Client: This site on a NADAR domain-containing protein from Agaricomycetes mixes aromatic and aliphatic side chains with acids, a lysine and glycine backbone. How does a binder cover the greasy parts without burying polar groups unpaired? The starting design is a 66-residue minibinder.

Target: MTGRPGDPVVPAPPVLTDAQRTANSGVPPQAMPVPDRGPPVKFDHTGELSGFVNHSQHRVMYKNKMYPTAMHLLEAMKFTEHPKLQERIRKCTDVGDMYPLSASFQDHVRPDWGQVFLRTMEDVLYIKFKQHPSLRTLLLRTGLADIVYADANDAYWGHGPSGDGANELGKALIRVRDRLRAEGER

Starting binder: SRERRIEIIRRKIREIEKAIESARSKFERARSILDSDSPDGKKVESRLISLYQKIDILYSMLRELE

Consultant: Its second helix runs along that mixed surface, while its first helix meets the target around G96, D97 and P100. Every structure and binding outcome here is computed, and none is measured.

Client: What does R31K/K43R/R63F do? Binder R31, on the first helix, forms a salt bridge with target D97. On the second, K43 rests against target H45, and R63 grazes target Q106 and V109.

Consultant: The design is a poorer predicted binder, so the start remains the running best. No reliable bound arrangement emerges. Lysine may not reproduce arginine's reach toward the acid, but any of the three mutations could be responsible.

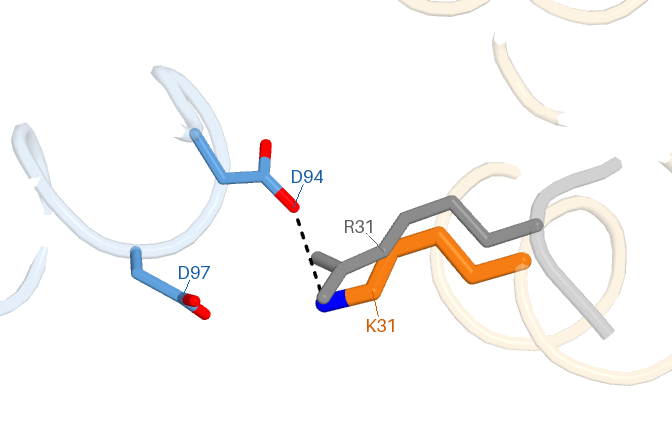
Binder R31K beside target D94 and D97, with the old side chain gray, the new one orange and target residues blue. Each close-up shows one of several predicted models, with close polar atoms joined by dashes; the description keeps to bonds found in a majority of the models.

Client: And E45K? Binder E45, on the second helix, leans on target V95.

Consultant: Predicted affinity is about the same, and the mutation is not kept. K45 forms a salt bridge with target D94, while binder Q53 loses its hydrogen bond to target W157. These changes may offset each other, or the new ion pair may gain little over being hydrated.

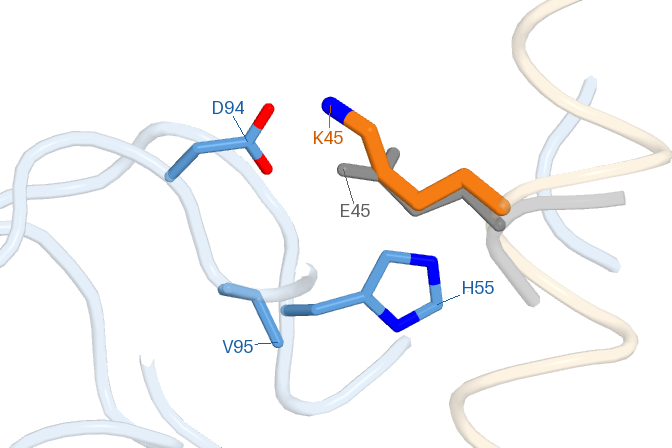
Binder E45K with target H55, D94 and V95.

Client: What about F27S/K43H/Q53V? Binder F27 covers target G96, and K43 touches target H45. Q53, midway along the second helix, contacts target M71 and W157 and hydrogen-bonds to the latter.

Consultant: Predicted affinity is lower, and the start stays. The binder cannot be placed with confidence. Removing both an aromatic cover and a long polar side chain plausibly leaves gaps, though their effects cannot be separated from each other or from K43H.

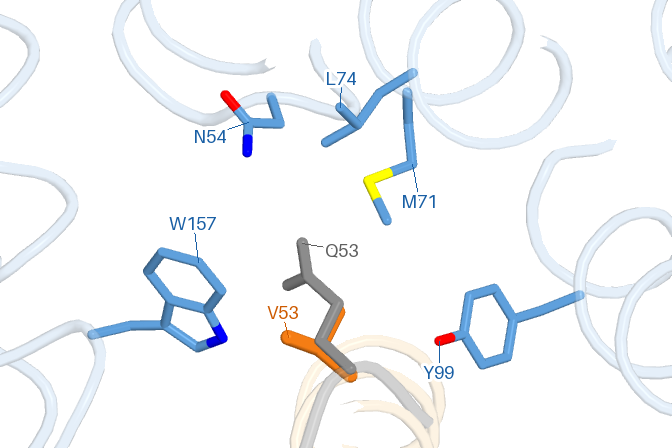
Binder Q53V among target N54, M71, L74, Y99 and W157.

Client: How does R24Q fare? Binder R24, on the first helix, lies against target P100.

Consultant: This is a better predicted binder and becomes the running best. Q24 hydrogen-bonds to the backbone of target G96. Glycine leaves its backbone accessible, which probably suits a neutral amide. Binder Q53 again loses its hydrogen bond to target W157, so that bond appears dispensable.

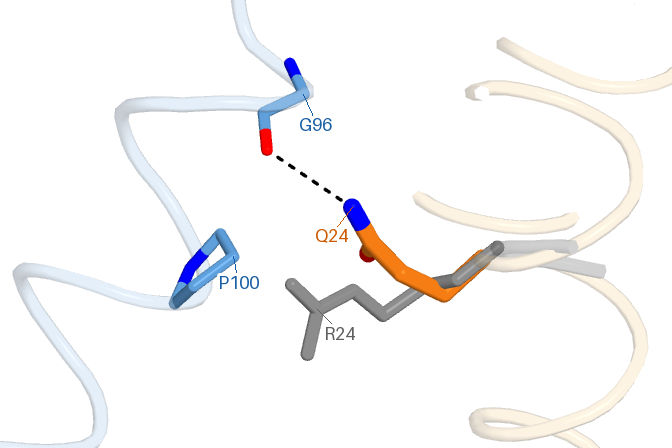
Binder R24Q near target G96 and P100.

Client: With Q24 in place, what does I49M do? Binder I49, on the second helix, sits among target H55, M71, V95 and Y99.

Consultant: It lowers predicted affinity, so isoleucine stays. M49 still meets target H55, V95 and Y99, but not M71. A longer, more flexible chain may fit this space less neatly and cost more to hold still.

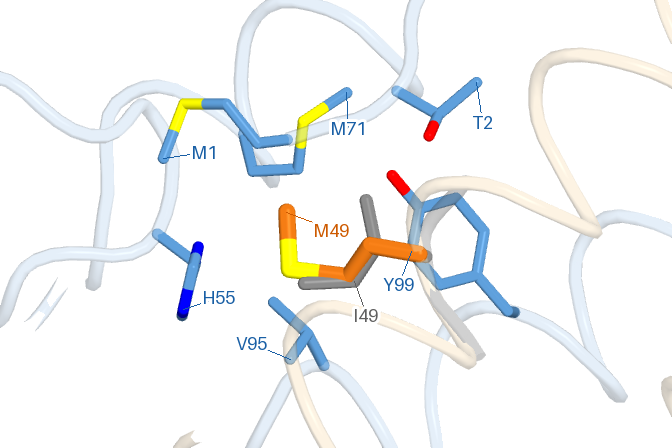
Binder I49M with target residues including H55, M71, V95 and Y99.

Client: And S60K? Binder S60, farther along that helix, only brushes target W113 and G114.

Consultant: The design is a much poorer predicted binder than the running best and is dropped. With no dependable model of the complex, I can only infer that a charged amine is costly beside this largely nonpolar patch.

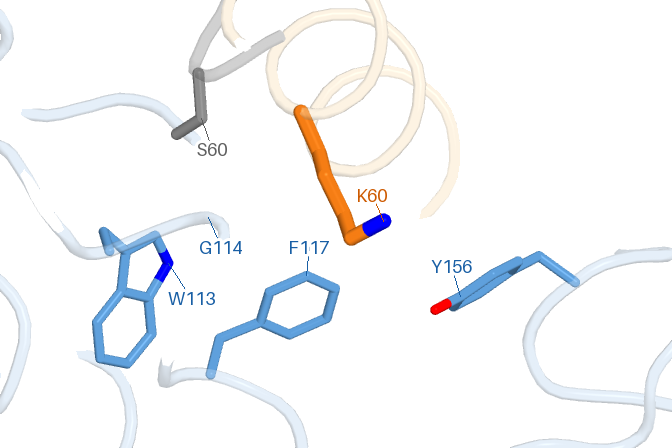
Binder S60K with target W113, G114, F117 and Y156.

Client: What happens with D56Y? Binder D56, on the second helix, has a salt bridge to target K78.

Consultant: Predicted affinity is far lower, so D56 stays. The variant has no convincing bound position. Tyrosine gives up the charge that pairs with the target lysine and adds a bulky ring, and either change could explain the loss.

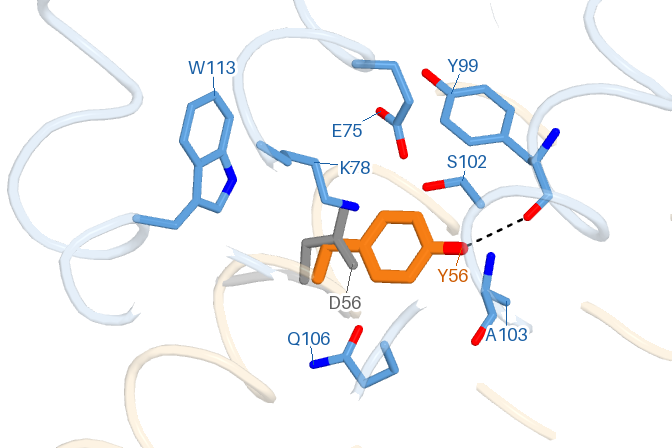
Binder D56Y with target residues including E75, K78, Y99 and W113.

Client: What of Y52D? A turn away, binder Y52 rests on target Y99.

Consultant: This too is a far poorer predicted binder, and it is discarded. Its placement is uncertain. Aspartate probably removes useful aromatic packing while putting a charge where water has trouble reaching it.

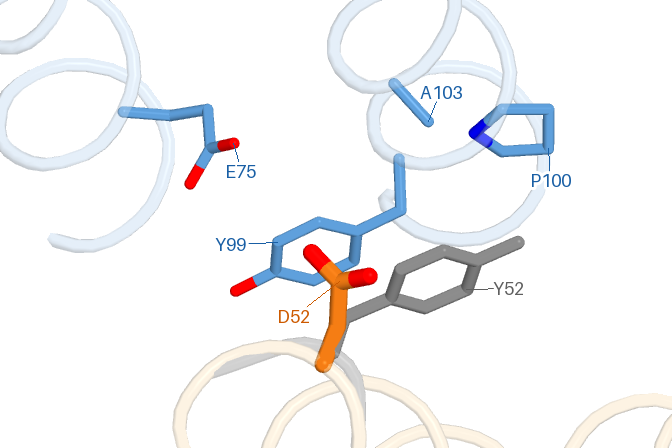
Binder Y52D, overlaid on the earlier design's pose, with target E75, Y99, P100 and A103.

Client: How about I49V? Binder I49 still contacts target H55, M71, V95 and Y99.

Consultant: Predicted affinity is much higher, and the running best now carries R24Q/I49V. V49 keeps target H55, V95 and Y99 and lets go of M71. Methionine has those same partners, so the contacts alone do not explain the gain. Size may: compact valine could let the helix settle where isoleucine and the longer methionine crowd it.

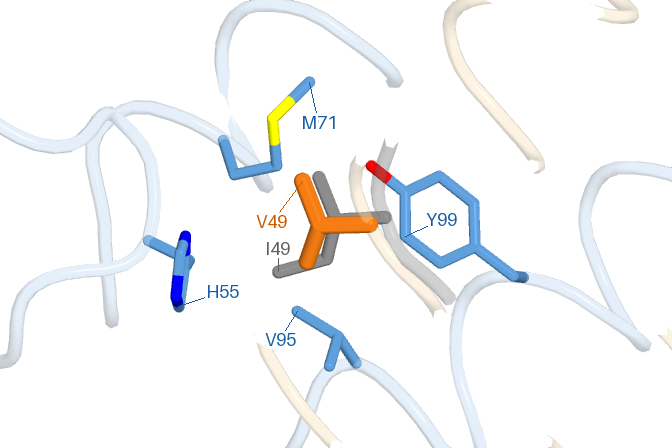
Binder I49V among target H55, M71, V95 and Y99.

Client: What does R31Y/E45A/R47F do on that background? Binder R31 now forms salt bridges with target D94 and D97, E45 lies against target H55 and V95, and R47 touches target N153.

Consultant: It gives a far poorer predicted binder, and none of the mutations is kept. There is no trustworthy complex to inspect. Losing arginine beside the target's aspartates is a plausible cause, but both designs that replace R31 also change other positions.

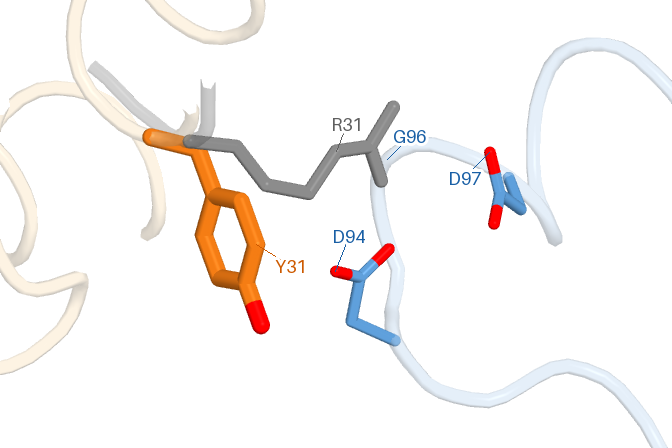
Binder R31Y, overlaid on the earlier design's pose, with target D94, G96 and D97.

Client: And E64I? Near the binder's C terminus, E64 hydrogen-bonds to target Q115.

Consultant: Predicted affinity is essentially unchanged, and the running best stands. I64 only skims target Q115, and binder R47 loses contact with target N153. A hydrogen bond at the rim competes with water, so it may be worth little.

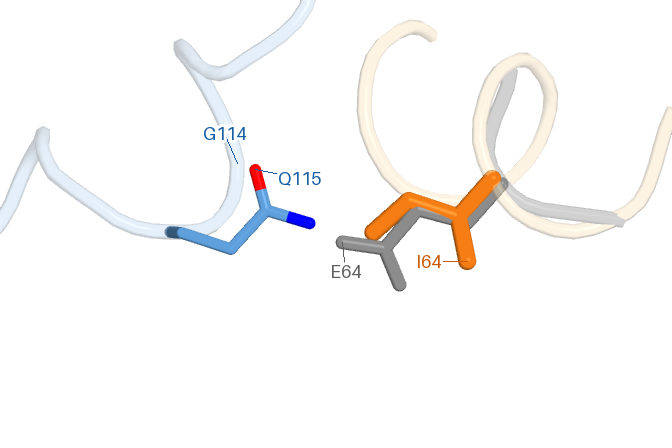
Binder E64I beside target G114 and Q115.

Client: What about Q24R? Binder Q24 now touches target P100 as well as bonding to the backbone of target G96.

Consultant: Restoring arginine makes a poorer predicted binder, so Q24 stays. R24 keeps the contact with target P100 but lacks the backbone bond. Glutamine is favored with either isoleucine or valine at binder position 49, which supports the idea that this bond matters.

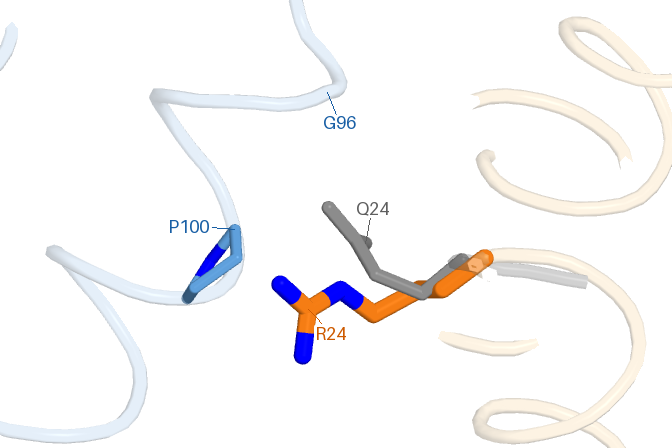
Binder Q24R near target G96 and P100.

Client: How does S60W do? Binder S60 still makes only glancing contact with target W113 and G114.

Consultant: It is a comparable predicted binder and is not carried forward. W60 lies against target G114. Elsewhere, binder R47 and R63 lose their contacts with target N153 and V109, respectively, and binder E64 loses its hydrogen bond to target Q115. A large uncharged group seems tolerated, though those losses may cancel any benefit.

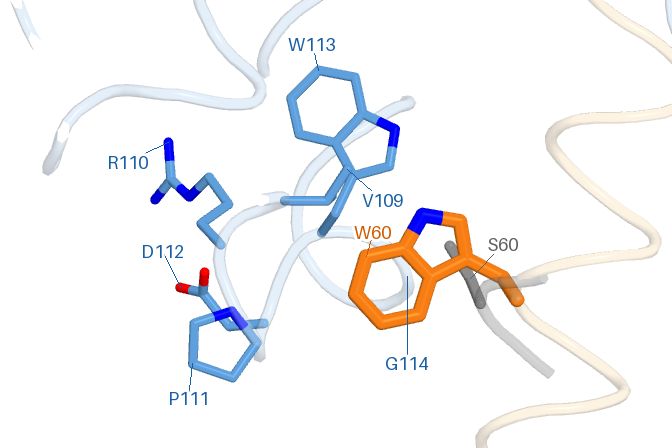
Binder S60W with target V109, R110, P111, D112, W113 and G114.

Client: What comes of K18G/F27Y/S60I? On the binder's first helix, K18 has no lasting contact with the target, and F27 rests on target D94 and G96. S60 is just within reach of target W113 and G114.

Consultant: Predicted affinity is higher, and all three mutations join the running best. Y27 still covers target G96 and adds a hydrogen bond to D94. I60 nestles against target W113, G114 and F117, while G18 stays out of the interface. The new hydroxyl and the nonpolar packing are both plausible contributors, but no mutation is isolated.

The gain comes despite binder D56 sitting close to the like-charged target E75. Binder R47 also loses contact with target N153, S50 its hydrogen bond to target D154, and Q53 its packing against target W157.

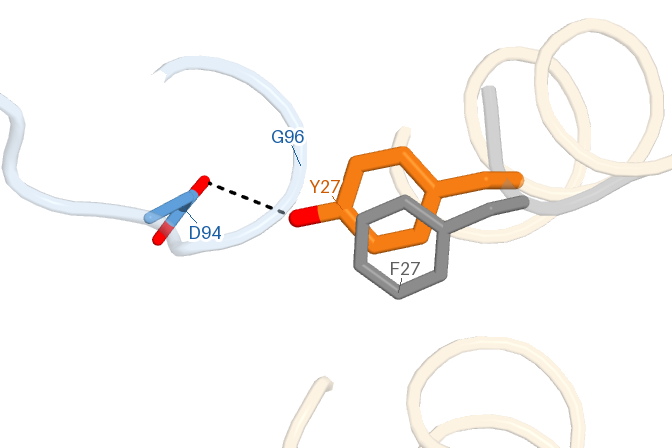
Binder F27Y beside target D94 and G96.

Client: And I57L? Binder I57, on the second helix, meets the rings of target F117, Y156 and W157.

Consultant: Predicted affinity hardly moves, so I57 stays. L57 reaches the same rings, although binder S50 loses a hydrogen bond it has to target D151 in the running best. This aromatic patch seems to accept either branching pattern in a nonpolar side chain of this size.

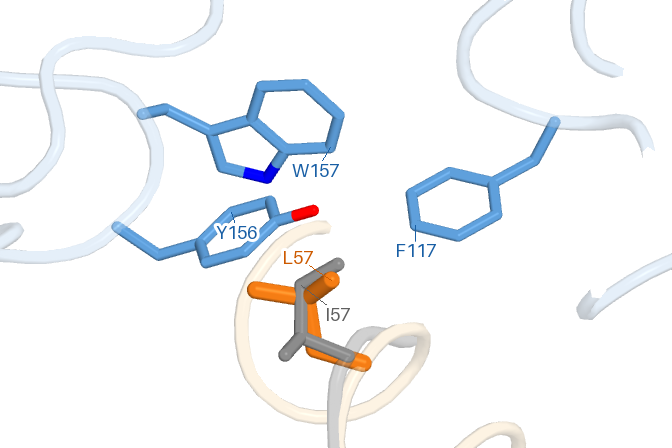
Binder I57L with target F117, Y156 and W157.

Client: What does S46A do? Binder S46, on the same helix, touches target H45 and hydrogen-bonds to target H55.

Consultant: The design is about level with the running best as a predicted binder, and S46 is retained. A46 keeps the contact with target H45 and loses the hydrogen bond, which suggests that the hydroxyl adds little.

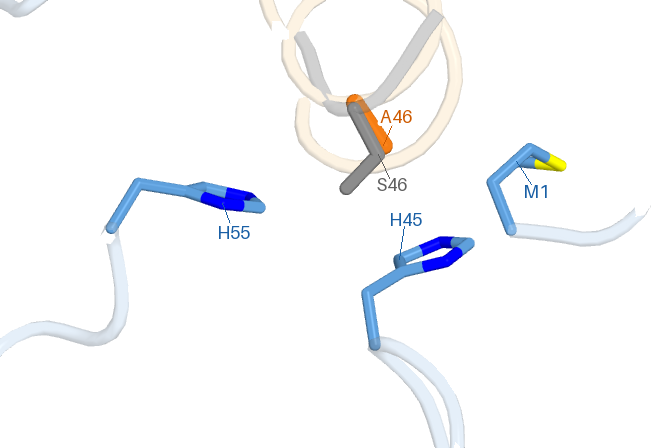
Binder S46A with target M1, H45 and H55.

Client: Which design is best overall?

Consultant: The one carrying K18G/R24Q/F27Y/I49V/S60I. It is a far better predicted binder than the start, and its interface is modelled with confidence.

Final binder: SRERRIEIIRRKIREIEGAIESAQSKYERARSILDSDSPDGKKVESRLVSLYQKIDILYIMLRELE

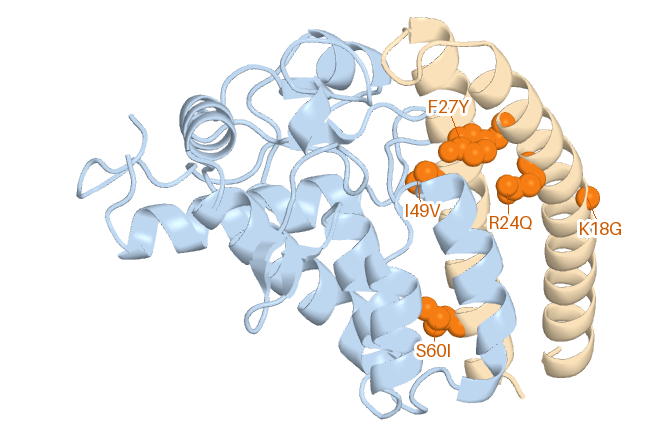
The whole final complex, with the target pale blue, the binder pale orange and the side chains that differ from the start as orange spheres.

Client: So what does this target want from a binder?

Consultant: On the binder's second helix, the predictions favor compact valine at 49 against target H55, V95 and Y99, an aromatic ring at 52 over target Y99 and P100, and an acid at 56 for target K78. Isoleucine or leucine at 57 suits target F117, Y156 and W157. Position 60 accepts uncharged side chains, with isoleucine supported only as part of a combination.

On the first helix, they favor glutamine at 24 for the backbone of target G96. Tyrosine at 27 and arginine at 31 complement the acidic patch of target D94 and D97, though the evidence for both comes from combined mutations. The hydrogen bonds from binder positions 46 and 64 look optional, and position 45 tolerates a charge reversal.

For higher predicted affinity, avoid arginine at 24 and methionine at 49, and above all aspartate at 52, tyrosine at 56 and lysine at 60.